Side-chain swaps in a minibinder against a DUF3224 domain-containing protein

The target is a DUF3224 domain-containing protein from Pseudomonadota.

Target sequence: MEPTMNDTRTTTHAIATVVVTRSEAKPYDESSHPALFEIALTETFTGDVEAESEVRALQARRADGSASMVSMQRVRGTLSGRRGSFVLQGSEIIQNGRIEAAWFVVPGSGTGDLSGLHGEGGFEGEFGKSSDATLDYGFT

Starting binder: SADDLITILMHKPTPEEEKLVDKIKEWVRKGLTPEEREKAVEELMKEFDISEEEARKVLDFVIAQMQ

A model of the two together, with the target as the first chain:
């Protein structure tokens, strides 16, 4: 029997299409640059994730179109057939029409068949284009 | 509002929203004429059922992304 295990880094790659289904963006400080916004979104995931989420975010937005954002969202549905919910903590930078986003599963946030979920992912894209979201995940 | 739409376009637009933005980007790349600018405003108003003022704000933001 060979107990040589380095499996703590084994992950499964999930890909999903995400569409914003509702957006509310409210400035809360336009007295200087960048302007600051409170953002609420709802999103739908289709693919390896079949789910809906509610997002709360804070965004700094400049007149040149660049932006920086932090967010929290709860995703409810299925991840590769496992039903439950989890929380993603994320950040996003928009510059020169390009978007880079990264997120991770908040430790301890998985419920139901997603208990013990951990993972990280994100997307890279272009303003005005949809992009696939990714998550490389595992369970503890 | 225009800020709501801008936020959608920053993240995950629908295929229909993406097509309109692609069209506007192409006009901007070719040197957006005043006539094309007014047409873009009209299309944004129709597609998103927003006011002229809101459409102009969205258009200006799209243009800024291409600078």
């Amino acid at each position: 029997m060979e107990p040589t295990m380095n499996d703590t880094r084994t992950t499964t790659h999930a890909i999903a299409t995400v569409v914003v289904t509702r957006s509310e963006a409210k400035p809360y400080d336009e007295s200087s640059h960048p302007a600051l916004f409170e953002i609420a979104l709802t999103e739908t995931f289709t693919g390896d994730v079949e789910a809906e989420s509610e997002v709360r975010a804070l965004q700094a937005r400049r007149a040149d179109g660049s932006a920086s954002m932090v967010s929290m969202q709860r995703v409810r549905g299925t991840l590769s057939g496992r039903r439950g919910s989890f929380v993603l903590q994320g950040s996003e930078i928009i510059q020169n029409g390009r978007i880079e986003a990264a997120w991770f599963v908040v430790p301890g946030s998985g419920t139901g068949d997603l208990s013990g979920l951990h993972g990280e992912g994100g997307f890279e894209g272009e303003f005005g284009k949809s992009s696939d979201a990714t998550l490389d995940y595992g369970f503890t | 509002s225009a800020d709501d739409l801008i936020t959608i376009l920053m993240h995950k637009p629908t295929p229909e929203e993406e097509k309109l933005v692609d069209k506007i980007k192409e006009w901007v790349r070719k040197g957006l004429t005043p006539e094309e600018r007014e047409k873009a405003v009209e299309e944004l108003m129709k597609e998103f059922d927003i006011s002229e003022e809101e459409a102009r704000k969205v258009l200006d933001f799209v243009i800024a992304q291409m600078q």

All structures and outcomes here are computed predictions, with no experimental check behind them.

Round 1. Against the target, the His11→Phe form is predicted to perform on a par with the starting binder. In helix 1 of the binder, His11 touches target Leu41, Met69 and Glu92 and hydrogen-bonds to that glutamate. Phe still rests against Met69 and Glu92 but cannot make the bond, which suggests the bond is dispensable. The starting binder remains the parent sequence, the best design so far and the base for the next round.

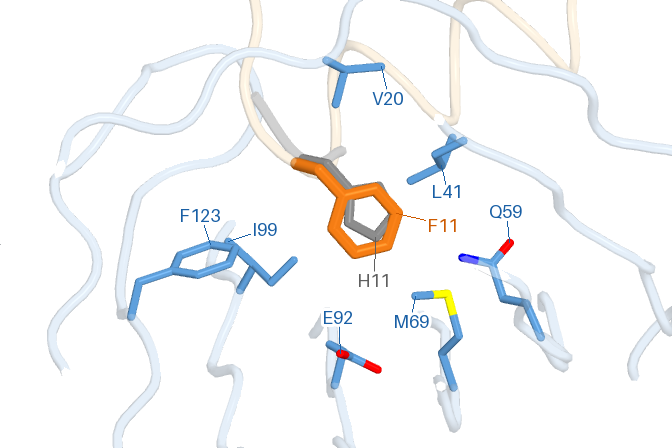
His11→Phe, with the old side chain gray, the new one orange, and target residues including Leu41, Met69 and Glu92 blue. The close-ups each come from a single predicted structure, whose polar contacts are dashed; a bond that most other predictions lack is treated as absent in the text.

Round 2. If Asp3→Tyr + Thr7→Gln + Asp22→Gln goes ahead, the parent sequence is expected to remain the better binder. Binder Asp3 forms a salt bridge with target Arg61, Thr7 hydrogen-bonds to the same arginine, and Asp22 in helix 2 pairs with target Lys129. Removing negative charges that face positive ones is a plausible cost, but the variant has no reliable pose in which to check this.

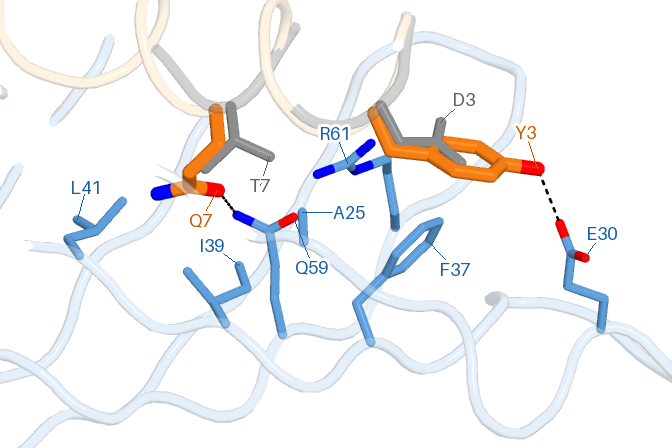
Thr7→Gln and Asp3→Tyr, with target Phe37, Ile39, Leu41 and Arg61.

Round 3. Asp3→Trp comes out as a predicted regression from the parent sequence. Binder Asp3 lies against target Phe37 as well as pairing with Arg61. Tryptophan could in principle suit an aromatic neighbour, but it cannot supply the charge. Its placement is uncertain, so blaming the lost salt bridge is an inference.

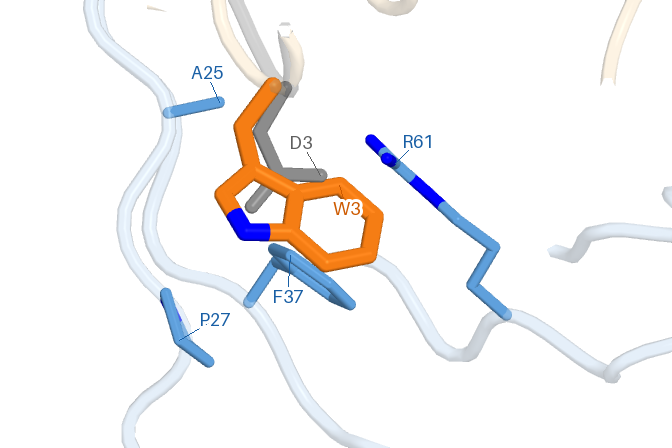
Asp3→Trp, with target Ala25, Pro27, Phe37 and Arg61.

Round 4. In the Asp3→Asn + Asp4→Ser + Gln65→Met variant, the modelled interaction with the target is weakened. Binder Asp4 normally hydrogen-bonds to the backbone of target Ala25, and Gln65 in helix 4 to that of target Gly65. Asn removes the charge at position 3, Ser has less reach than Asp, and Met lacks glutamine's amide. Without a dependable pose, any of these could be responsible.

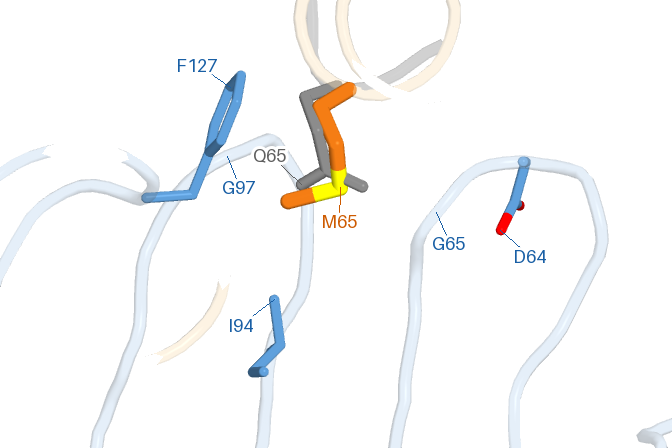
Gln65→Met, with target Gly65, Gly97 and Phe127.

Round 5. The Asp3→Phe + His11→Asn + Glu18→Thr form is predicted to perform worse against the target than the parent sequence. It gives up the acids that pair with target Arg61 and Lys129, and shrinks the binder side chain facing target Met69. Poorer charge matching may contribute, though the new contacts cannot be assigned with confidence.

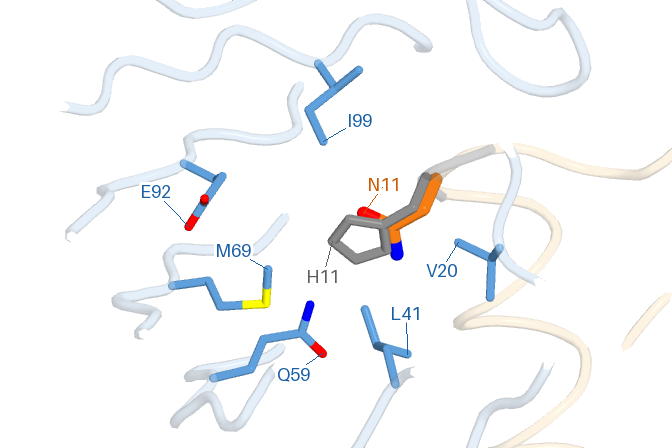
His11→Asn, with target Leu41, Met69 and Glu92.

Round 6. If Asp3→Phe + Pro13→Asn + Val62→Tyr goes ahead, the parent sequence is expected to be the better binder by far. Pro13, in the binder loop after helix 1, sits against target Gly128 and Lys129, while Val62 in helix 4 meets target Phe127. Besides the lost charge at position 3, Asn may loosen the loop and Tyr may crowd Phe127. No trustworthy pose emerges to separate these possibilities.

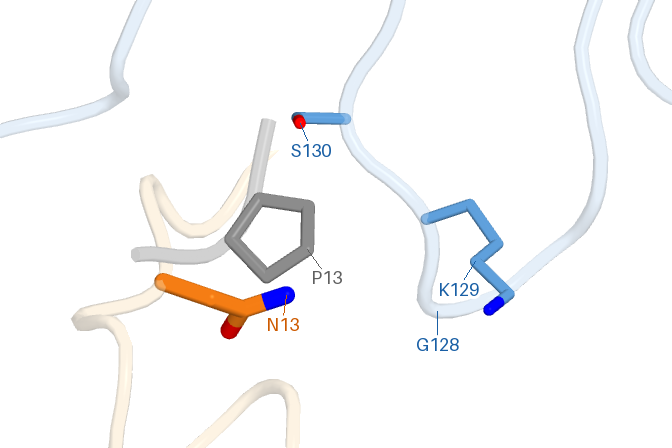
Pro13→Asn, with the variant laid onto the earlier design's pose beside target Gly128, Lys129 and Ser130.

Round 7. Leu9→Phe + Glu18→Asp + Gln65→Arg registers as a large regression in predicted binding. Binder Leu9 and Gln65 both touch target Phe127, and Glu18 reaches from helix 2 to target Lys129 and Ser130. Extra bulk around Phe127 or a shorter acid could spoil that fit, but how this variant docks is unresolved.

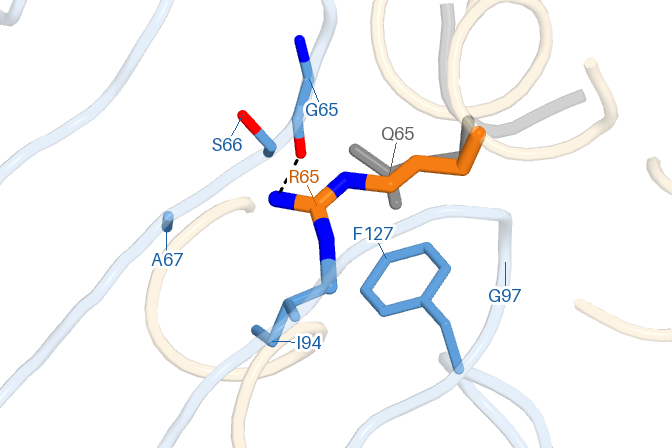
Gln65→Arg, with target Gly65, Ile94, Gly97 and Phe127.

Round 8. In the Met10→Lys variant, the computed interaction is greatly weakened. Met10 in binder helix 1 nestles among target Arg61, Ile94 and Phe127. The variant cannot be placed reliably, but the chemistry suggests a reason. Lysine is similar in length to methionine, yet brings a positive charge into a largely nonpolar site beside an arginine.

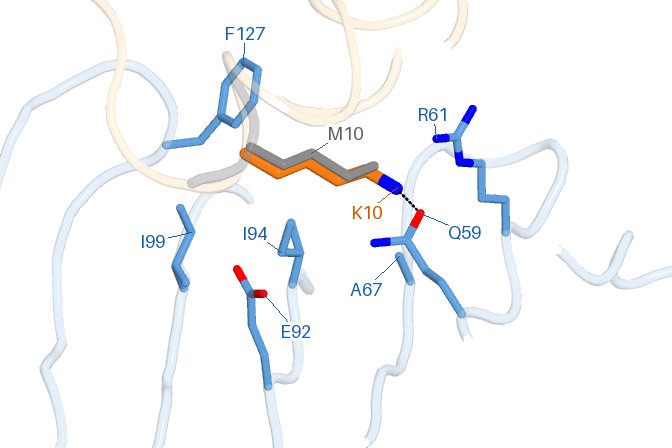
Met10→Lys, with target Arg61, Ile94 and Phe127.

Round 9. Against the target, the Phe61→Leu + Ala64→Val + Gln65→Leu form is predicted to do worse than the parent sequence. These helix 4 positions of the binder together cover target Arg61, Asp64, Gly65, Gly97 and Phe127. Making them all aliphatic removes an aromatic ring and a hydrogen-bonding amide. Either might matter, but the pose is too uncertain to say.

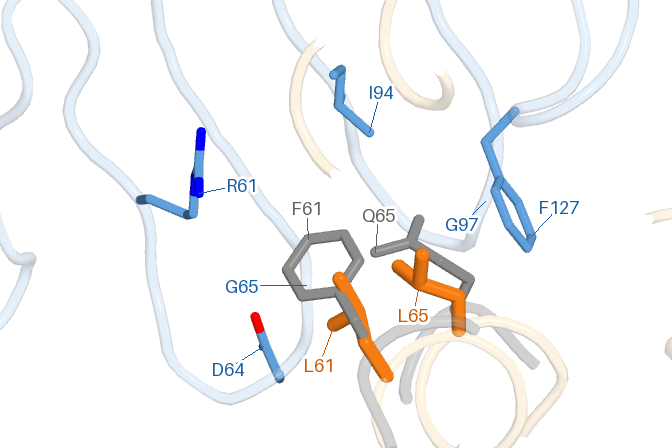
Gln65→Leu and Phe61→Leu, with target Arg61, Gly65 and Phe127.

Round 10. If Asp3→Trp + Lys12→Phe + Ala64→Lys goes ahead, the parent sequence is expected to be far outperformed. Binder Trp3 trades the Arg61 salt bridge for contact with target Ala25 and Pro27, while staying on Phe37. In the binder loop, Phe12 keeps lysine's contacts with target Val18, Val19, Val20 and Phe123, including the backbone hydrogen bond to Val20, and adds Glu43. A ring plausibly suits that mostly hydrophobic strand surface. Binder Lys64 still touches target Asp64 and gains a hydrogen bond to the Ala63 backbone. This round cannot apportion the credit, and all three swaps pass into the new parent sequence.

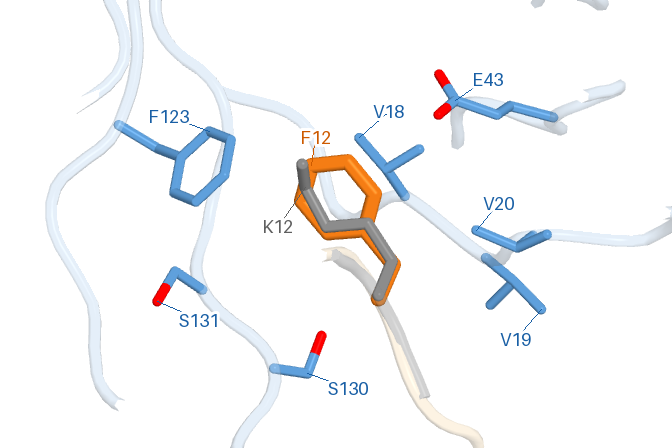
Lys12→Phe, with target Val18, Val19, Val20, Glu43 and Phe123.

Round 11. Met10→Phe + Phe61→Leu + Gln65→Met comes out as a large predicted regression from the parent sequence. Binder Phe10 leaves target Gln59 and Arg61 for Gly97 and Ile99, keeping Ile94 and Phe127. Leu61 makes no lasting contact where the binder's phenylalanine meets target Arg61, Gly65 and Phe127, and Met65 loses the hydrogen bond to target Gly65. Helix 1 also rearranges its contacts, so a looser helix 4 is only one candidate explanation.

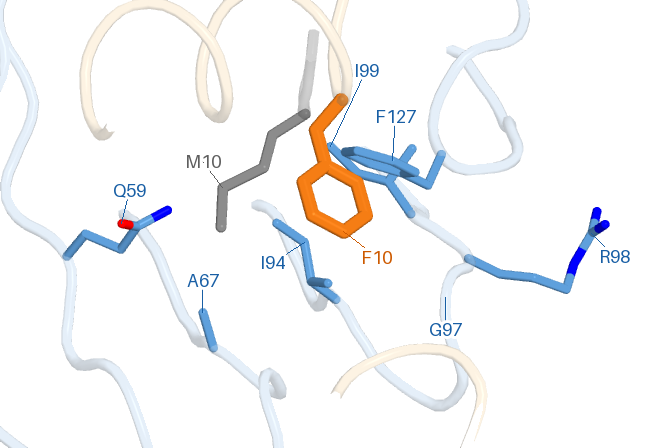
Met10→Phe, with target Ile94, Gly97, Ile99 and Phe127.

Round 12. In the Ile8→Leu variant, the modelled interaction is much weaker. Either side chain reaches from binder helix 1 to target Val20 and Ser23. Elsewhere, binder Phe61 loses touch with target Arg61, while other contacts appear, such as binder His11 with target Leu41. Isoleucine's branching may fit better, but the contacts do not explain so large a drop.

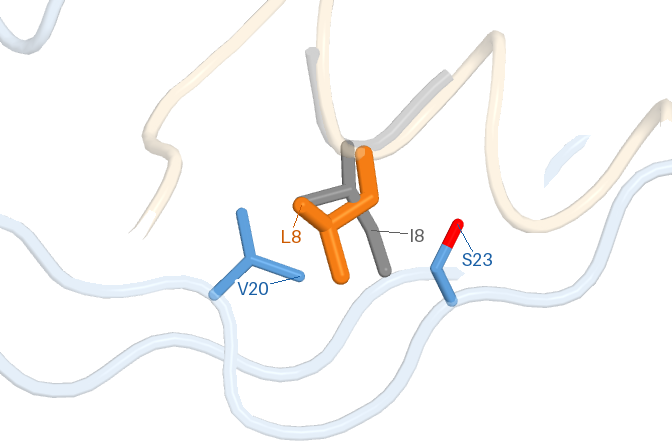
Ile8→Leu, with target Val20 and Ser23.

Round 13. The Phe12→Lys form is predicted to perform far worse against the target than the parent sequence. The restored lysine still lies across target Val18, Val19, Val20 and Phe123, but the Glu43 contact and the backbone bond to Val20 disappear. Binder Phe61 also parts from target Arg61. This reversal isolates Phe12 as an important contributor to round 10, probably because a ring covers the nonpolar patch better than a flexible, charged chain.

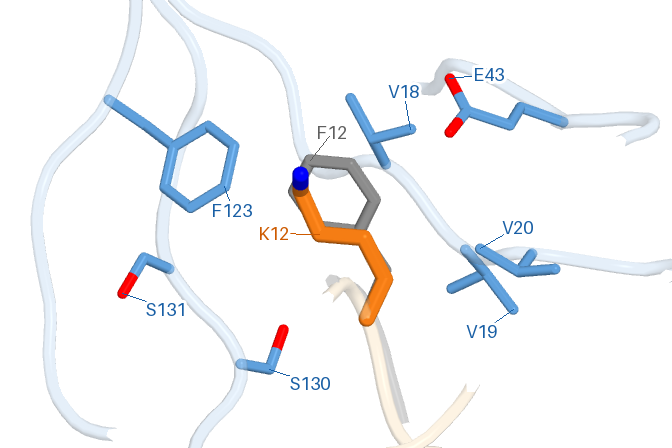
Phe12→Lys, with target Val18, Val19, Val20, Glu43 and Phe123.

Round 14. If Leu9→Asn goes ahead, the parent sequence is expected to remain much the better binder. Binder Leu9 leans on target Phe127 and makes a backbone-to-backbone hydrogen bond with Gly128. With Asn the whole pose shifts: the new residue bonds to target Ser23 and touches Ala25, and binder Trp3 comes away from target Ala25, Pro27 and Phe37. Leucine's nonpolar contact appears to help hold the binder in position.

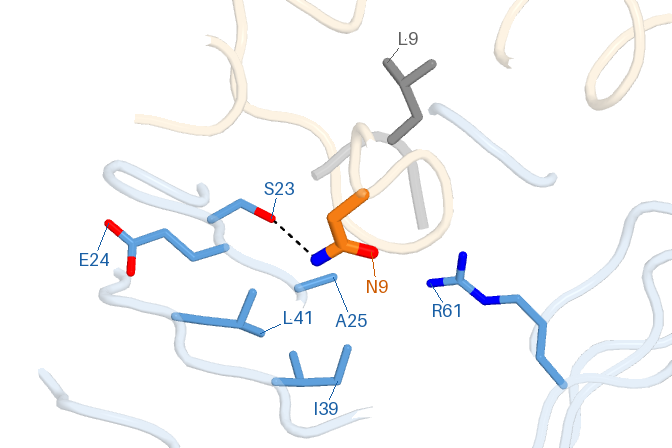
Leu9→Asn, with the old binder laid onto the new pose near target Ser23, Glu24 and Ala25.

Round 15. Trp3→Asp registers as a large predicted improvement on the parent sequence. Binder Asp3 gives up target Ala25 and Pro27, keeps Phe37 and recovers the salt bridge with Arg61. Nearby, binder Asp4 and Thr7 pick up target Glu24 and Leu41 respectively, although Met10 loses target Arg61. Together with round 3, this suggests that the charge pair is worth more than tryptophan's broader contact, and that round 10 gains in spite of Trp3. Asp3 is carried forward with Phe12 and Lys64.

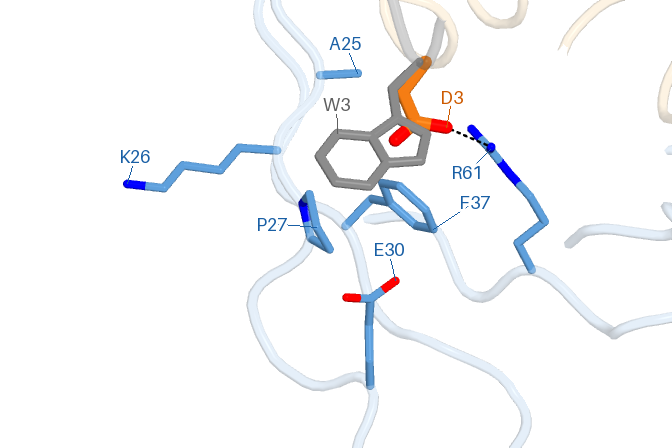
Trp3→Asp, with target Ala25, Pro27, Phe37 and Arg61.

Round 16. In the His11→Lys variant, the predicted interaction is preserved at about the same level. Binder Lys11 loses the hydrogen bond to target Glu92 but forms a salt bridge with Glu43, keeping Met69 and adding Leu41. One acidic partner seems to stand in for the other. The parent sequence keeps His11.

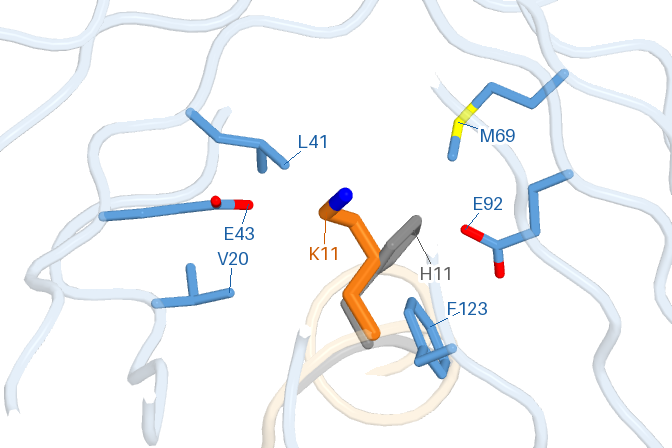
His11→Lys, with target Leu41, Glu43, Met69 and Glu92.

Round 17. Against the target, the Phe12→Glu + Phe61→Leu + Gln65→Met form is predicted to perform far worse than the parent sequence. Binder Glu12 keeps the backbone bond to target Val20 and adds a bond to the Ser131 backbone, but no longer packs against Val20, Glu43 or Phe123. An acid is probably ill suited to a nonpolar patch bordered by another acid. In helix 4, Leu61 retains only target Gly65, and positions 64 and 65 lose their hydrogen bonds to the target backbone. Either region could account for the loss.

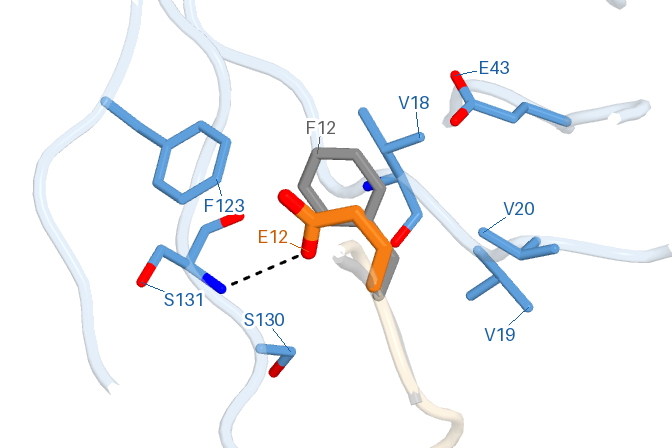
Phe12→Glu, with target Val18, Val20, Glu43, Phe123 and Ser131.

The best design overall comes from round 15. It differs from the start by Lys12→Phe + Ala64→Lys and is predicted to bind far better.

Final binder: SADDLITILMHFPTPEEEKLVDKIKEWVRKGLTPEEREKAVEELMKEFDISEEEARKVLDFVIKQMQ

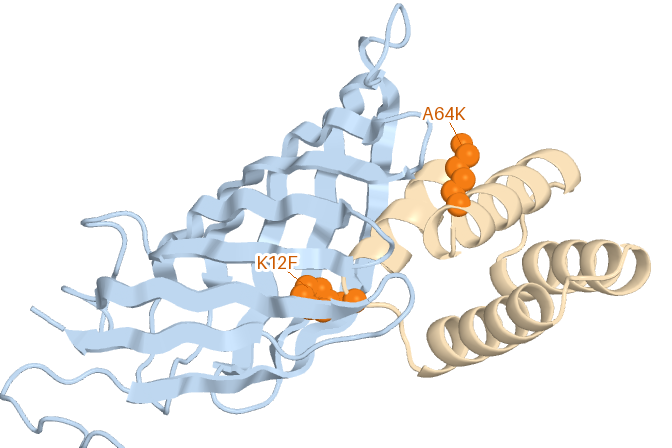
The final complex, with the target pale blue, the binder pale orange, and the Lys12→Phe and Ala64→Lys side chains as orange spheres.

For this target, the predictions most clearly favor an aromatic ring at binder position 12, over target Val18, Val19, Val20 and Phe123, and an aspartate at position 3 to pair with target Arg61. Between them, they favor nonpolar side chains: Ile8 against target Val20, and Leu9 and Met10 against target Phe127. Position 11 is more forgiving, with Phe and Lys each about matching His.

The favored design also keeps Glu18 and Asp22 by target Lys129, Phe61 against target Phe127, and Lys64 and Gln65 bonded to the target backbone at Ala63 and Gly65. The evidence for these is softer, since none is ever swapped alone.

The predictions argue against trading the charge at position 3 for bulk, putting Asn at 9, placing Lys at 10 or 12, or stripping the ring and amide from positions 61 and 65. Shape appears to count as well as polarity, since even leucine in place of Ile8 sharply lowers predicted binding.